# Fitting a minibinder to a cyclic nucleotide-binding domain

The surface this binder covers combines a stretch of β-sheet, the N-terminal loop and a helical face rich in leucine, lysine and arginine. It belongs to a cyclic nucleotide-binding domain-containing protein from an Alphaproteobacteria bacterium.

Target sequence: MRADDEWNFRDFEDGEVIFNVGDPGDEAYVIRTGSVDIVIEKDGNQDVVETLAQGDFLGEMALVDEEPRSASAIARGTVSCAVFSKEEIDRSLENSDLLTYALVKLLTKRLRKATAS

Starting minibinder, 93 residues: SVLIFAELLRDKDDPNRLYIRFTFPDETEDYYVSKYGVLMVLVEISDNTKFAAVADQSDDDPNIFTIKADTVVNGVTTSKEVSLPLGETRSLN

Folding the sequences together gives this model.
């Protein structure tokens, strides 16, 4: 995302689901305003495991690993996000210098191996 | 000529929390530092002016951030990189 690119904003109402556990992860978000609860289900109950705020990323790991969403993201109050597709992220990486591209790919692969154990 | 500043501050209620205050011509916005130490700021200042920045907390000194910022005015991009220590202010445009 560059400042002179056309930005893709999406707004959410209080309690609106941004994504659900099990969804394919083809978008990531940056919170511009508001807060987002990260929610998991355990024993039929919903637990808030983290609350994210403006400036935070959410859903970014699904763009680099090929696994479905491991949690749901739910708006707490009114939320505005910038939305990035996997296609946009891939294009941005392809347009970066070769070293930056290699380092991003190397680091995400190392992180995936560390969490798969 | 669009004046934008960043100041790194400590939360008065929690001394382990830092935040960056961005000052735009007509408003300020506070961004609390998350556990990963990376923030992305996307602000439409006006119809003709956009601001984007990434703030990255130093691994060596958690009280210092590097901010890389782009300001677009009427389609013309100005880019700046600053080092921002705790308690200090830097111009981003």
């Amino acid at each position: 995302m560059r400042a002179d690119d056309e930005w893709n904003f999406r707004d959410f109402e209080d309690g609106e689901v941004i994504f659900n556990v099990g969804d394919p992860g083809d978008e990531a978000y940056v919170i511009r305003t508001g807060s987002v609860d990260i929610v998991i289900e355990k024993d039929g109950n919903q637990d808030v495991v983290e609350t994210l705020a403006q400036g935070d990323f959410l859903g970014e790991m699904a763009l680099v690993d090929e696994e479905p969403r491991s949690a749901s993201a739910i708006a707490r109050g009114t939320v505005s996000c910038a939305v990035f597709s996997k296609e946009e992220i891939d294009r941005s990486l392809e347009n970066s210098d070769l070293l930056t591209y290699a380092l991003v790919k190397l680091l995400t692969k190392r992180l995936r191996k560390a969490t798969a154990s | 000529s669009v004046l934008i500043f960043a100041e790194l501050l400590r939360d008065k209620d929690d001394p382990n929390r830092l935040y960056i205050r961005f000052t735009f011509p007509d408003e300020t916005e506070d961004y609390y530092v998350s556990k990963y130490g990376v923030l992305m700021v996307l602000v439409e200042i006006s119809d003709n002016t956009k601001f984007a920045a990434v703030a990255d907390q130093s691994d060596d000194d958690p009280n210092i951030f590097t901010i890389k910022a782009d300001t677009v005015v009427n389609g013309v991009t100005t880019s700046k990189e600053v080092s921002l220590p705790l308690g200090e202010t830097r111009s981003l445009n």

All structures and outcomes here are computed predictions, not measurements, and real binding may differ. Each trial alters the working design, the best binder so far, and is judged against it. Changed residues always belong to the binder, and their contact partners to the target.

## Trial 1

Glutamate goes in place of Asp30, alanine of Ser34, tyrosine of Leu42 and glycine of Glu44, spanning strands 3 and 4. The starting design has no reliable placement, so its contacts are unknown. This variant is predicted to be less able to bind. It also lacks a settled position, leaving no contacts to explain the loss.

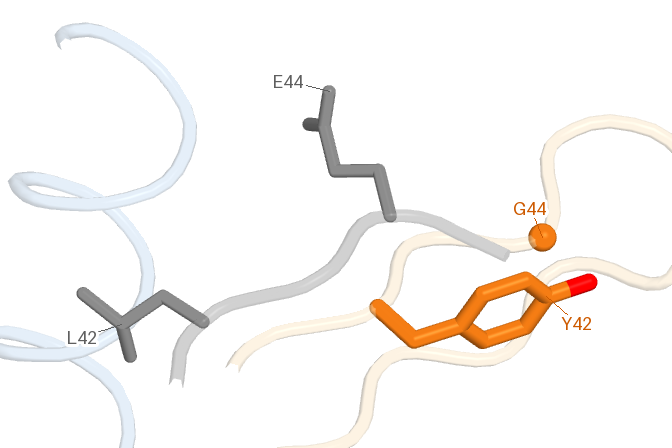
Tyrosine in place of Leu42 and glycine in place of Glu44, overlaid with old side chains gray and new orange; target residues, elsewhere blue, are too distant to draw. Here and below, any dashes link polar atoms that lie close in one sampled model; the discussion ignores those that don't recur across predictions.

## Trial 2

Aspartate goes in place of Met40 on strand 4, which has no assignable partners. The predicted interaction strengthens greatly, and this becomes the working design. The binder now docks, with Asp40 against target Met1, Val30 and Phe57 and its backbone hydrogen-bonded to that of Gly55. The patch is largely nonpolar, so a shorter, branched shape may matter more than the charge.

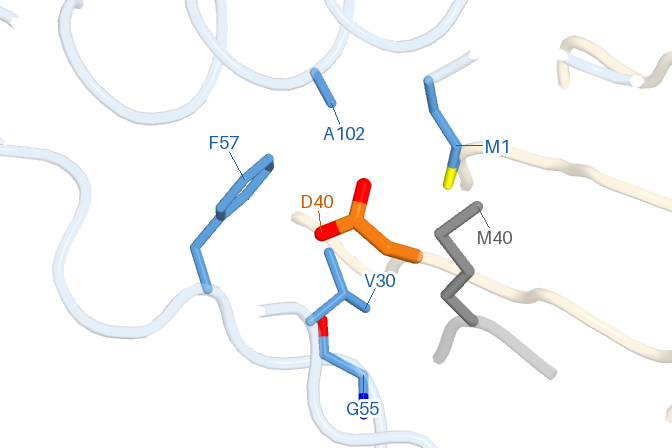
Aspartate in place of Met40, with target Met1, Val30, Gly55 and Phe57.

## Trial 3

Glycine goes in place of Asp70, which rests against target Ala3 and Leu98 from strand 6. The predicted effect is much weaker binding. The docking becomes uncertain, perhaps because glycine both removes the contacting side chain and loosens the strand.

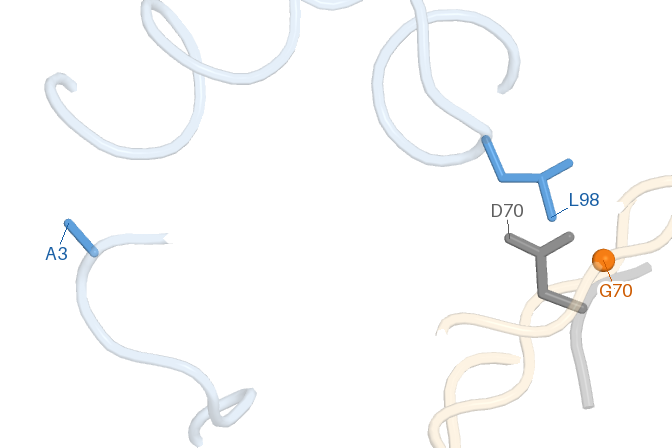
Glycine in place of Asp70, with target Ala3 and Leu98.

## Trial 4

Histidine goes in place of Phe51, which grazes target Trp7, and asparagine in place of Asp59, a loop residue salt-bridged to Arg112. The computed verdict is a large loss, with no dependable complex. Neutralizing the bridge could be responsible, but the two changes cannot be separated.

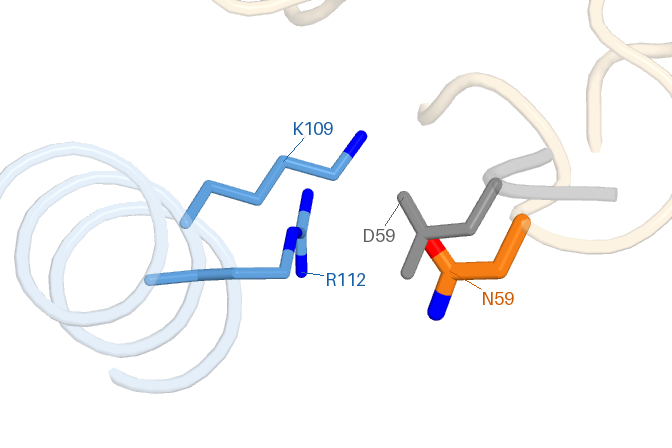
Asparagine in place of Asp59, overlaid beside target Lys109 and Arg112.

## Trial 5

Lysine goes in place of Leu39, a strand 4 residue that only brushes target Gly55. The modelled outcome is a steep drop in engagement, and the binder loses its defined position. So light a contact hardly explains this; the leucine may instead support the binder's own fold.

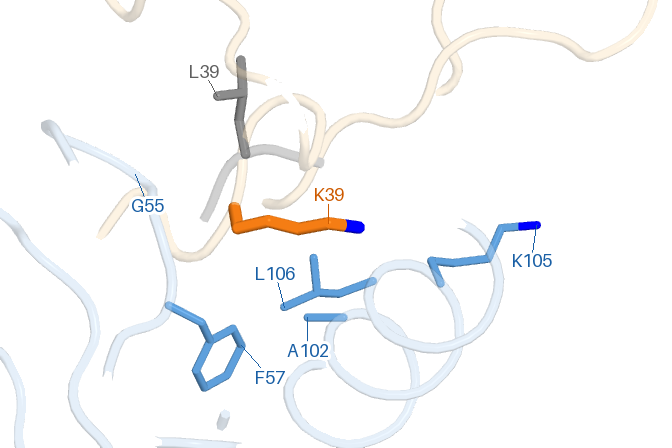
Lysine in place of Leu39, overlaid beside target Gly55, Phe57 and Leu106.

## Trial 6

Threonine goes in place of Tyr31, and glutamine in place of Asp59. The tyrosine lies over target Gln54 and Gly55, hydrogen-bonding to the former, while the aspartate pairs with Arg112. This variant is expected to be far less able to bind. No clear interface remains, and either the missing ring or the missing charge could be why.

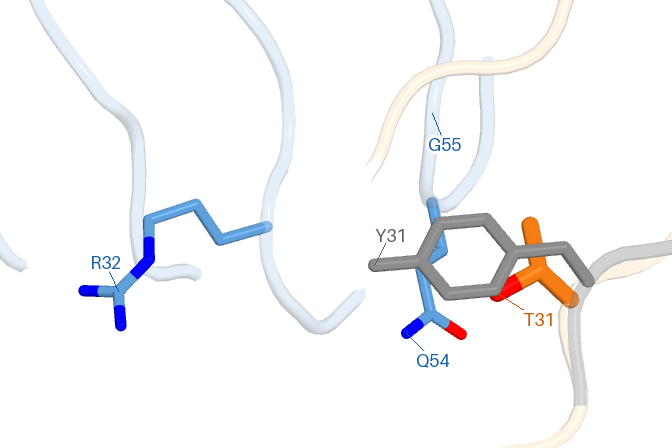
Threonine in place of Tyr31, overlaid beside target Arg32, Gln54 and Gly55.

## Trial 7

Aspartate goes in place of both Glu29 and Tyr36, alanine in place of Asp40 and tyrosine in place of Leu42. Glu29 hydrogen-bonds to target Gln54, Tyr36 lies along Leu106, Arg110 and Lys113, and the other two cover the patch around Met1 and Val30. The predicted interaction weakens sharply, leaving the placement unresolved. With so much disturbed, no single change can be blamed.

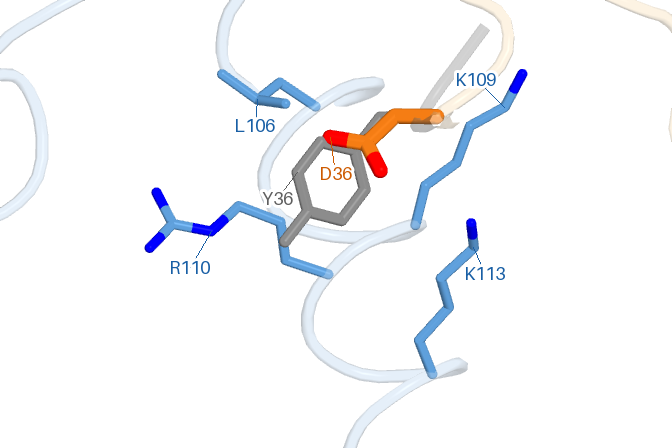
Aspartate in place of Tyr36, overlaid beside target Leu106, Arg110 and Lys113.

## Trial 8

Aspartate goes in place of Tyr36, methionine of Asp40, glutamine of Glu44 and glutamate of Asp70. The old residues meet, respectively, the target's helix, its Val30 patch, Trp7 and Phe9, and Ala3 and Leu98. The computed verdict is a heavy loss, without a credible docking. Methionine is a suspect, since the undocked starting design also carries it at position 40.

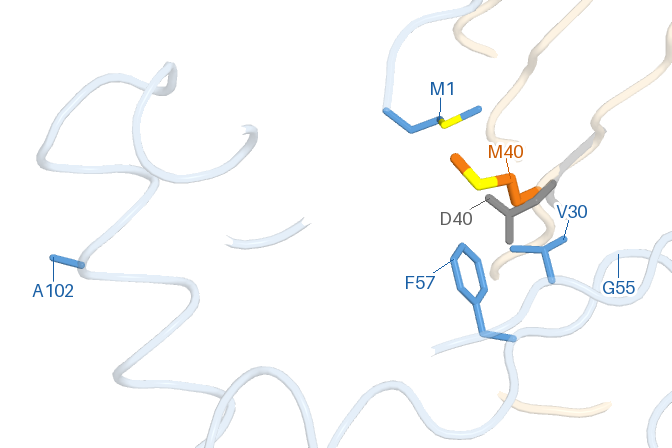
Methionine in place of Asp40, with target Met1, Val30 and Phe57.

## Trial 9

Leucine goes in place of Gln57 on strand 5, whose backbone hydrogen-bonds to target Lys109. Binding is expected to get much weaker, and the complex is no longer well defined. A backbone contact does not explain this, though a greasy side chain may sit poorly near the charged helix.

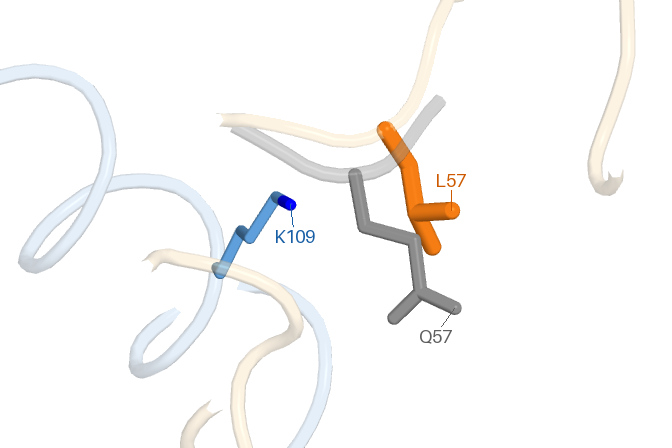
Leucine in place of Gln57, overlaid beside target Lys109.

## Trial 10

Tyrosine goes in place of Phe51 and isoleucine in place of Thr77, which skim target Trp7 and Ala3 respectively. The predicted outcome is a large loss of engagement. The binder finds no settled position, a result these marginal contacts do not account for.

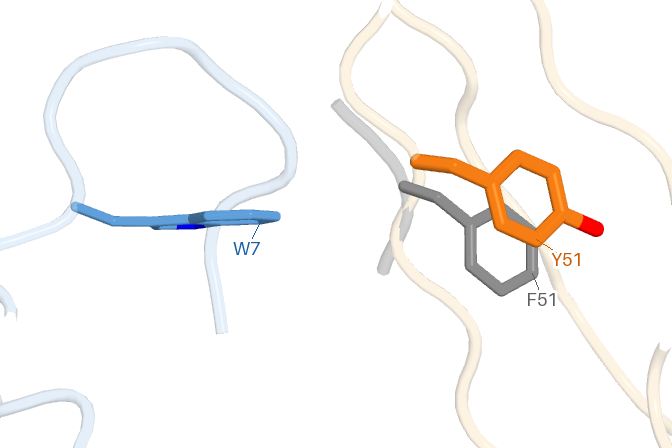
Tyrosine in place of Phe51, overlaid beside target Trp7.

## Trial 11

Methionine goes in place of Asp40, glutamine of Glu44, glutamate of Asp70 and lysine of Arg90. The three acids contact the target around Val30, Trp7 and Leu98 respectively, while Arg90 has no consistent partner. This variant is predicted to be far less able to bind, and its docking is uncertain. Tyr36 is intact this time, so suspicion falls on the changes shared with trial 8, particularly the methionine.

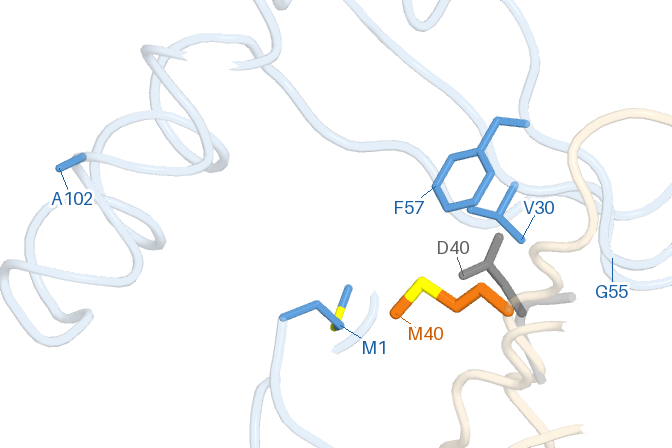
Methionine in place of Asp40, with target Val30, Gly55 and Phe57.

## Trial 12

Aspartate goes in place of both Tyr36 and Val72, phenylalanine in place of Asp40 and arginine in place of Ala52. Tyr36 meets the target's helix and Asp40 its sheet; Ala52 touches Ala3 and Trp7, and Val72 touches Ala3 and Asp4. The modelled interaction weakens severely, with no reliable arrangement left. Crowding at binder positions 40 and 52 is plausible, as is repulsion between the new Asp72 and target Asp4.

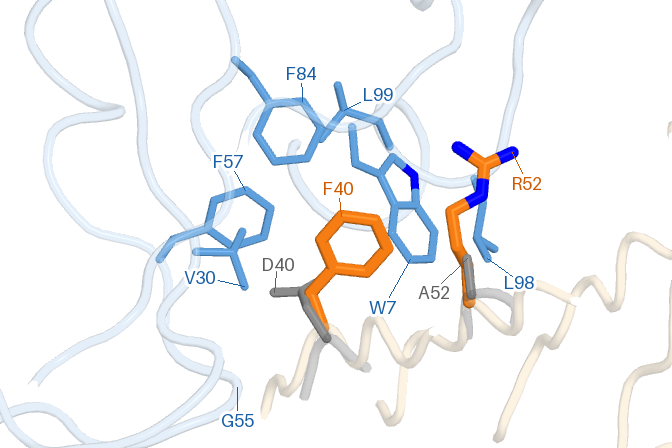
Phenylalanine in place of Asp40 and arginine in place of Ala52, with target Trp7, Val30, Phe57 and Leu98.

## Trial 13

Glutamate goes in place of Asp70 and leucine in place of Val72, both on strand 6. Both old residues touch target Ala3, with Asp70 also reaching Leu98 and Val72 reaching Asp4. The predicted effect is stronger binding, and both changes enter the working design. Glu70 rests against Leu98, while Leu72 keeps the valine's partners. Longer side chains of unchanged character may fit more comfortably, but neither earns the credit alone.

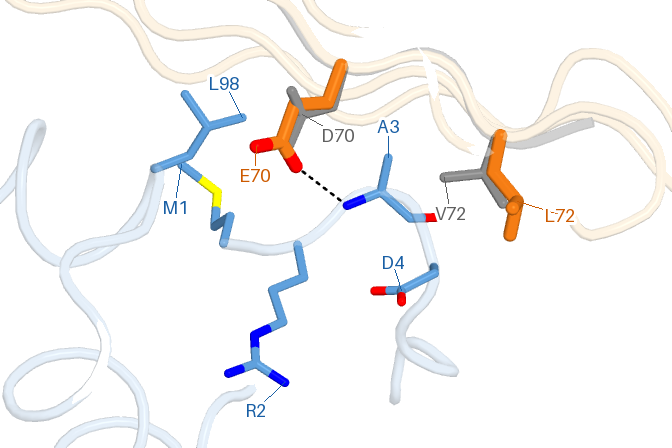
Glutamate in place of Asp70 and leucine in place of Val72, with target Ala3, Asp4 and Leu98.

## Trial 14

Phenylalanine goes in place of Leu42, which nestles among target Met1, Trp7 and Val30. The computed verdict is a loss. The ring trades Met1 for Phe84, and its backbone bonds to Arg32. Salt bridges appear elsewhere, but binder Ser34 and Gly37 lose hydrogen bonds to target Asp56 and Lys109. The extra bulk may shift the binder at that loop's expense.

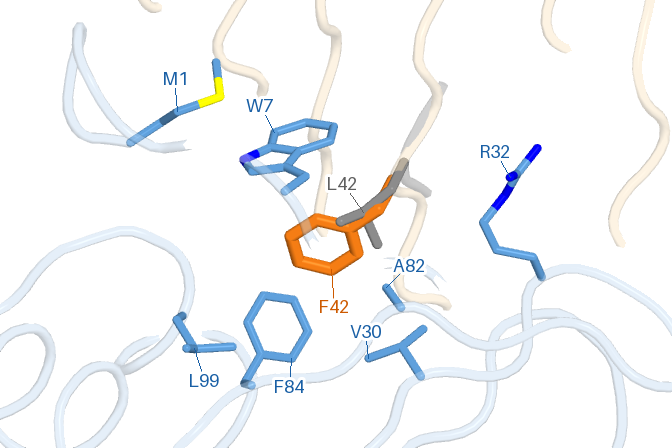
Phenylalanine in place of Leu42, with target Met1, Trp7, Val30, Arg32 and Phe84.

## Trial 15

Aspartate goes in place of Tyr36, leucine of Asp40, tryptophan of Asp59 and valine of Lys68. Tyr36 lies along target Leu106, Arg110 and Lys113, Asp40 covers the Val30 patch, Asp59 pairs with Arg112, and Lys68 touches Tyr101. Predicted engagement improves, and all four changes are carried forward.

Asp36 forms salt bridges with Arg110 and Lys113, and Leu40 adds Phe84 to its position's nonpolar partners. Trp59 gives up the salt bridge to lie against Arg112 and Lys113, while Val68 meets both Leu98 and Tyr101. The set plausibly succeeds by matching acid to base and hydrocarbon to hydrocarbon.

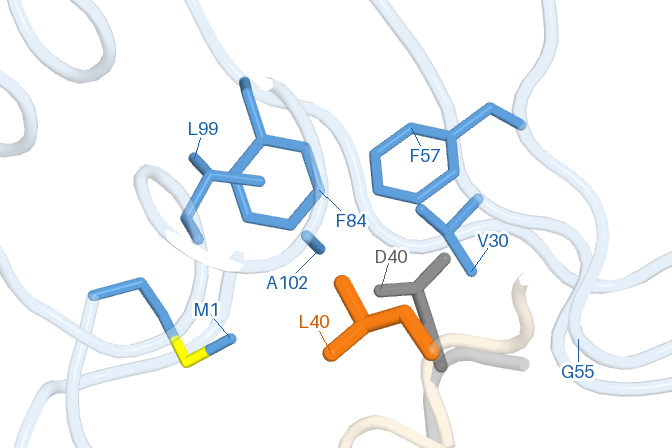
Leucine in place of Asp40, with target Met1, Val30, Phe57 and Phe84.

## Trial 16

Glutamine goes in place of Leu40, which contacts target Met1, Val30, Phe57 and Phe84. This variant is expected to be less able to bind. Gln40 keeps the backbone bond to Gly55 and reaches Ala102, but loses Met1 and Phe84. Like methionine, glutamine is longer than leucine or aspartate, so shape may count alongside polarity.

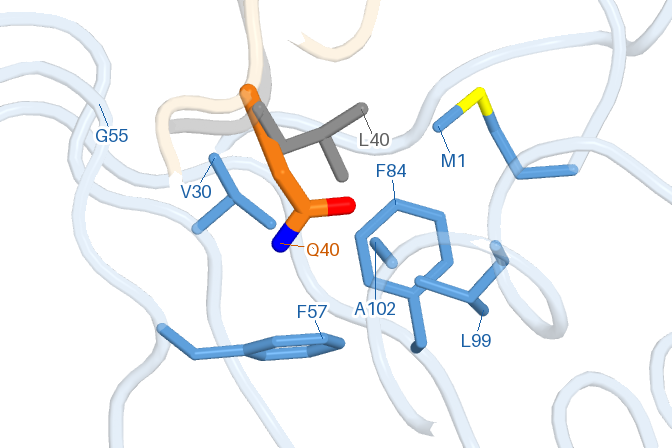
Glutamine in place of Leu40, with target Val30, Phe57, Phe84 and Ala102.

## Trial 17

Tyrosine returns in place of Asp36, the loop residue salt-bridged to target Arg110 and Lys113. The predicted interaction weakens greatly, and the binder can no longer be placed reliably. This isolates the aspartate's value, probably through its charge. Earlier working designs dock with tyrosine here, so the preference appears to depend on the other changes from trial 15.

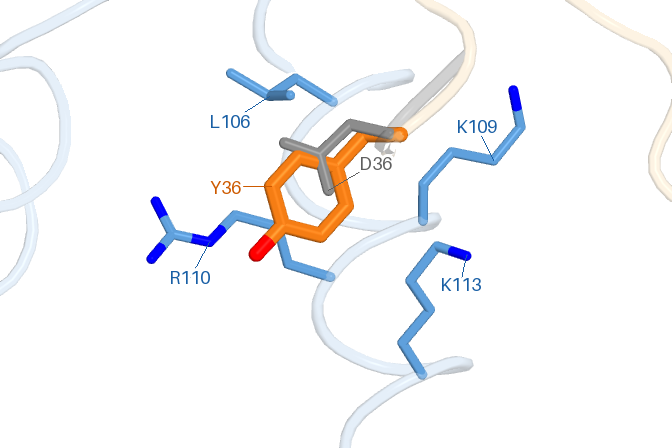
Tyrosine in place of Asp36, with target Leu106, Arg110 and Lys113.

## Trial 18

Tyrosine goes in place of Asp36, partner of target Arg110 and Lys113, and phenylalanine in place of Leu42, which now touches Met1 and Trp7. The expected effect is far weaker binding, with no defined interface. Losing the aspartate is probably sufficient, and the larger ring offers no rescue.

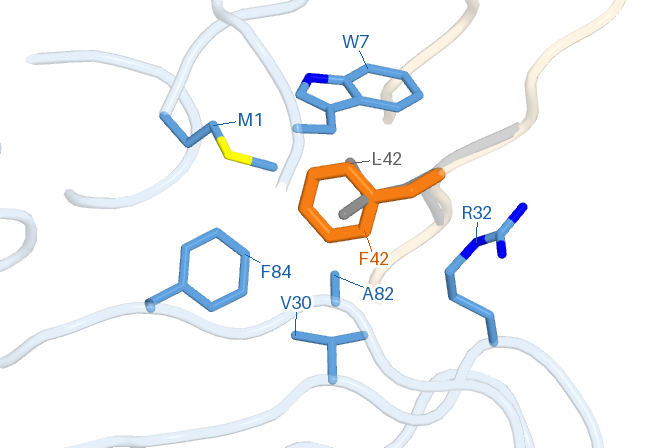
Phenylalanine in place of Leu42, with target Met1, Trp7 and Val30.

## Trial 19

Leucine goes in place of both Asp36, with its salt bridges to the helix, and Glu70, which now hydrogen-bonds to the backbone of target Ala3. The computed verdict is a large loss, although the binder still docks. Leu36 lies against Leu106, Lys109 and Arg110, and Leu70 against Leu98, but the salt bridges and the Ala3 bond are gone. Nonpolar contact seems a poor substitute at one or both sites.

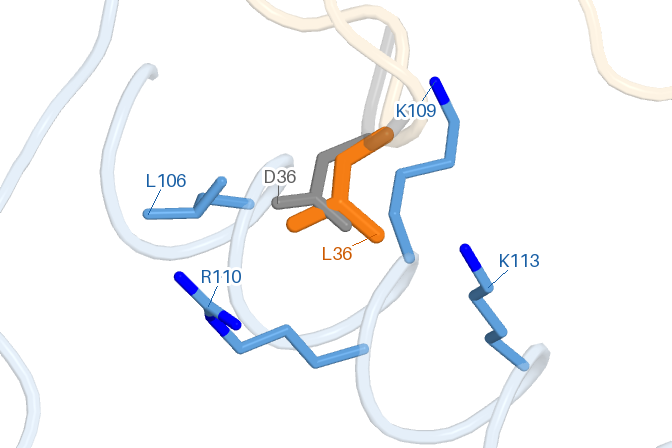
Leucine in place of Asp36, with target Leu106, Lys109, Arg110 and Lys113.

## What this target wants from a binder

The best design comes from trial 15 and is predicted to bind far better than the start, through a confidently modelled interface. It differs from the start by Asp36, Leu40, Trp59, Val68, Glu70 and Leu72.

Final sequence: SVLIFAELLRDKDDPNRLYIRFTFPDETEDYYVSKDGVLLVLVEISDNTKFAAVADQSWDDPNIFTIVAETLVNGVTTSKEVSLPLGETRSLN

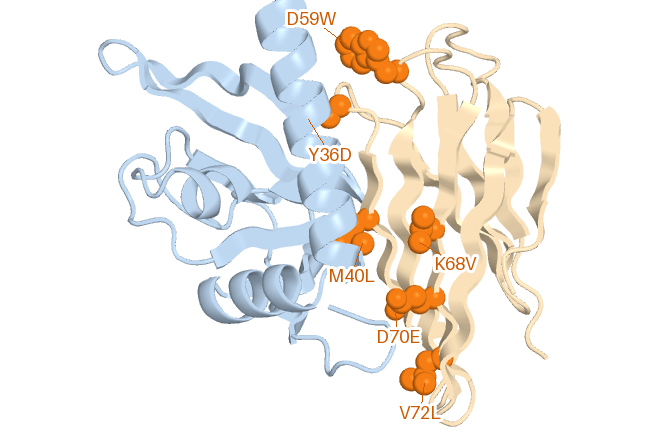
The final complex, with the target pale blue, the binder pale orange and side chains that differ from the start as orange spheres.

The predictions favor a binder whose strand 4 bonds to the backbone of target Gly55 and lays compact, branched side chains on the neighboring nonpolar patch, with leucine at positions 40 and 42. Against the basic helix they favor acids: binder Asp36 pairs with target Arg110 and Lys113, and the unchanged binder Asp56 with Lys105 and Lys109. Binder Trp59 and Val68 extend the helix contact, while Glu70 and Leu72 meet the target's N-terminal loop, though these four are supported only in combinations.

The predictions disfavor methionine or glutamine at binder position 40, phenylalanine at 42, glycine at 70 and, in the final setting, removal of the acid at 36. They also argue against lysine in place of Leu39 or leucine in place of Gln57, even though those side chains make little direct contact with the target.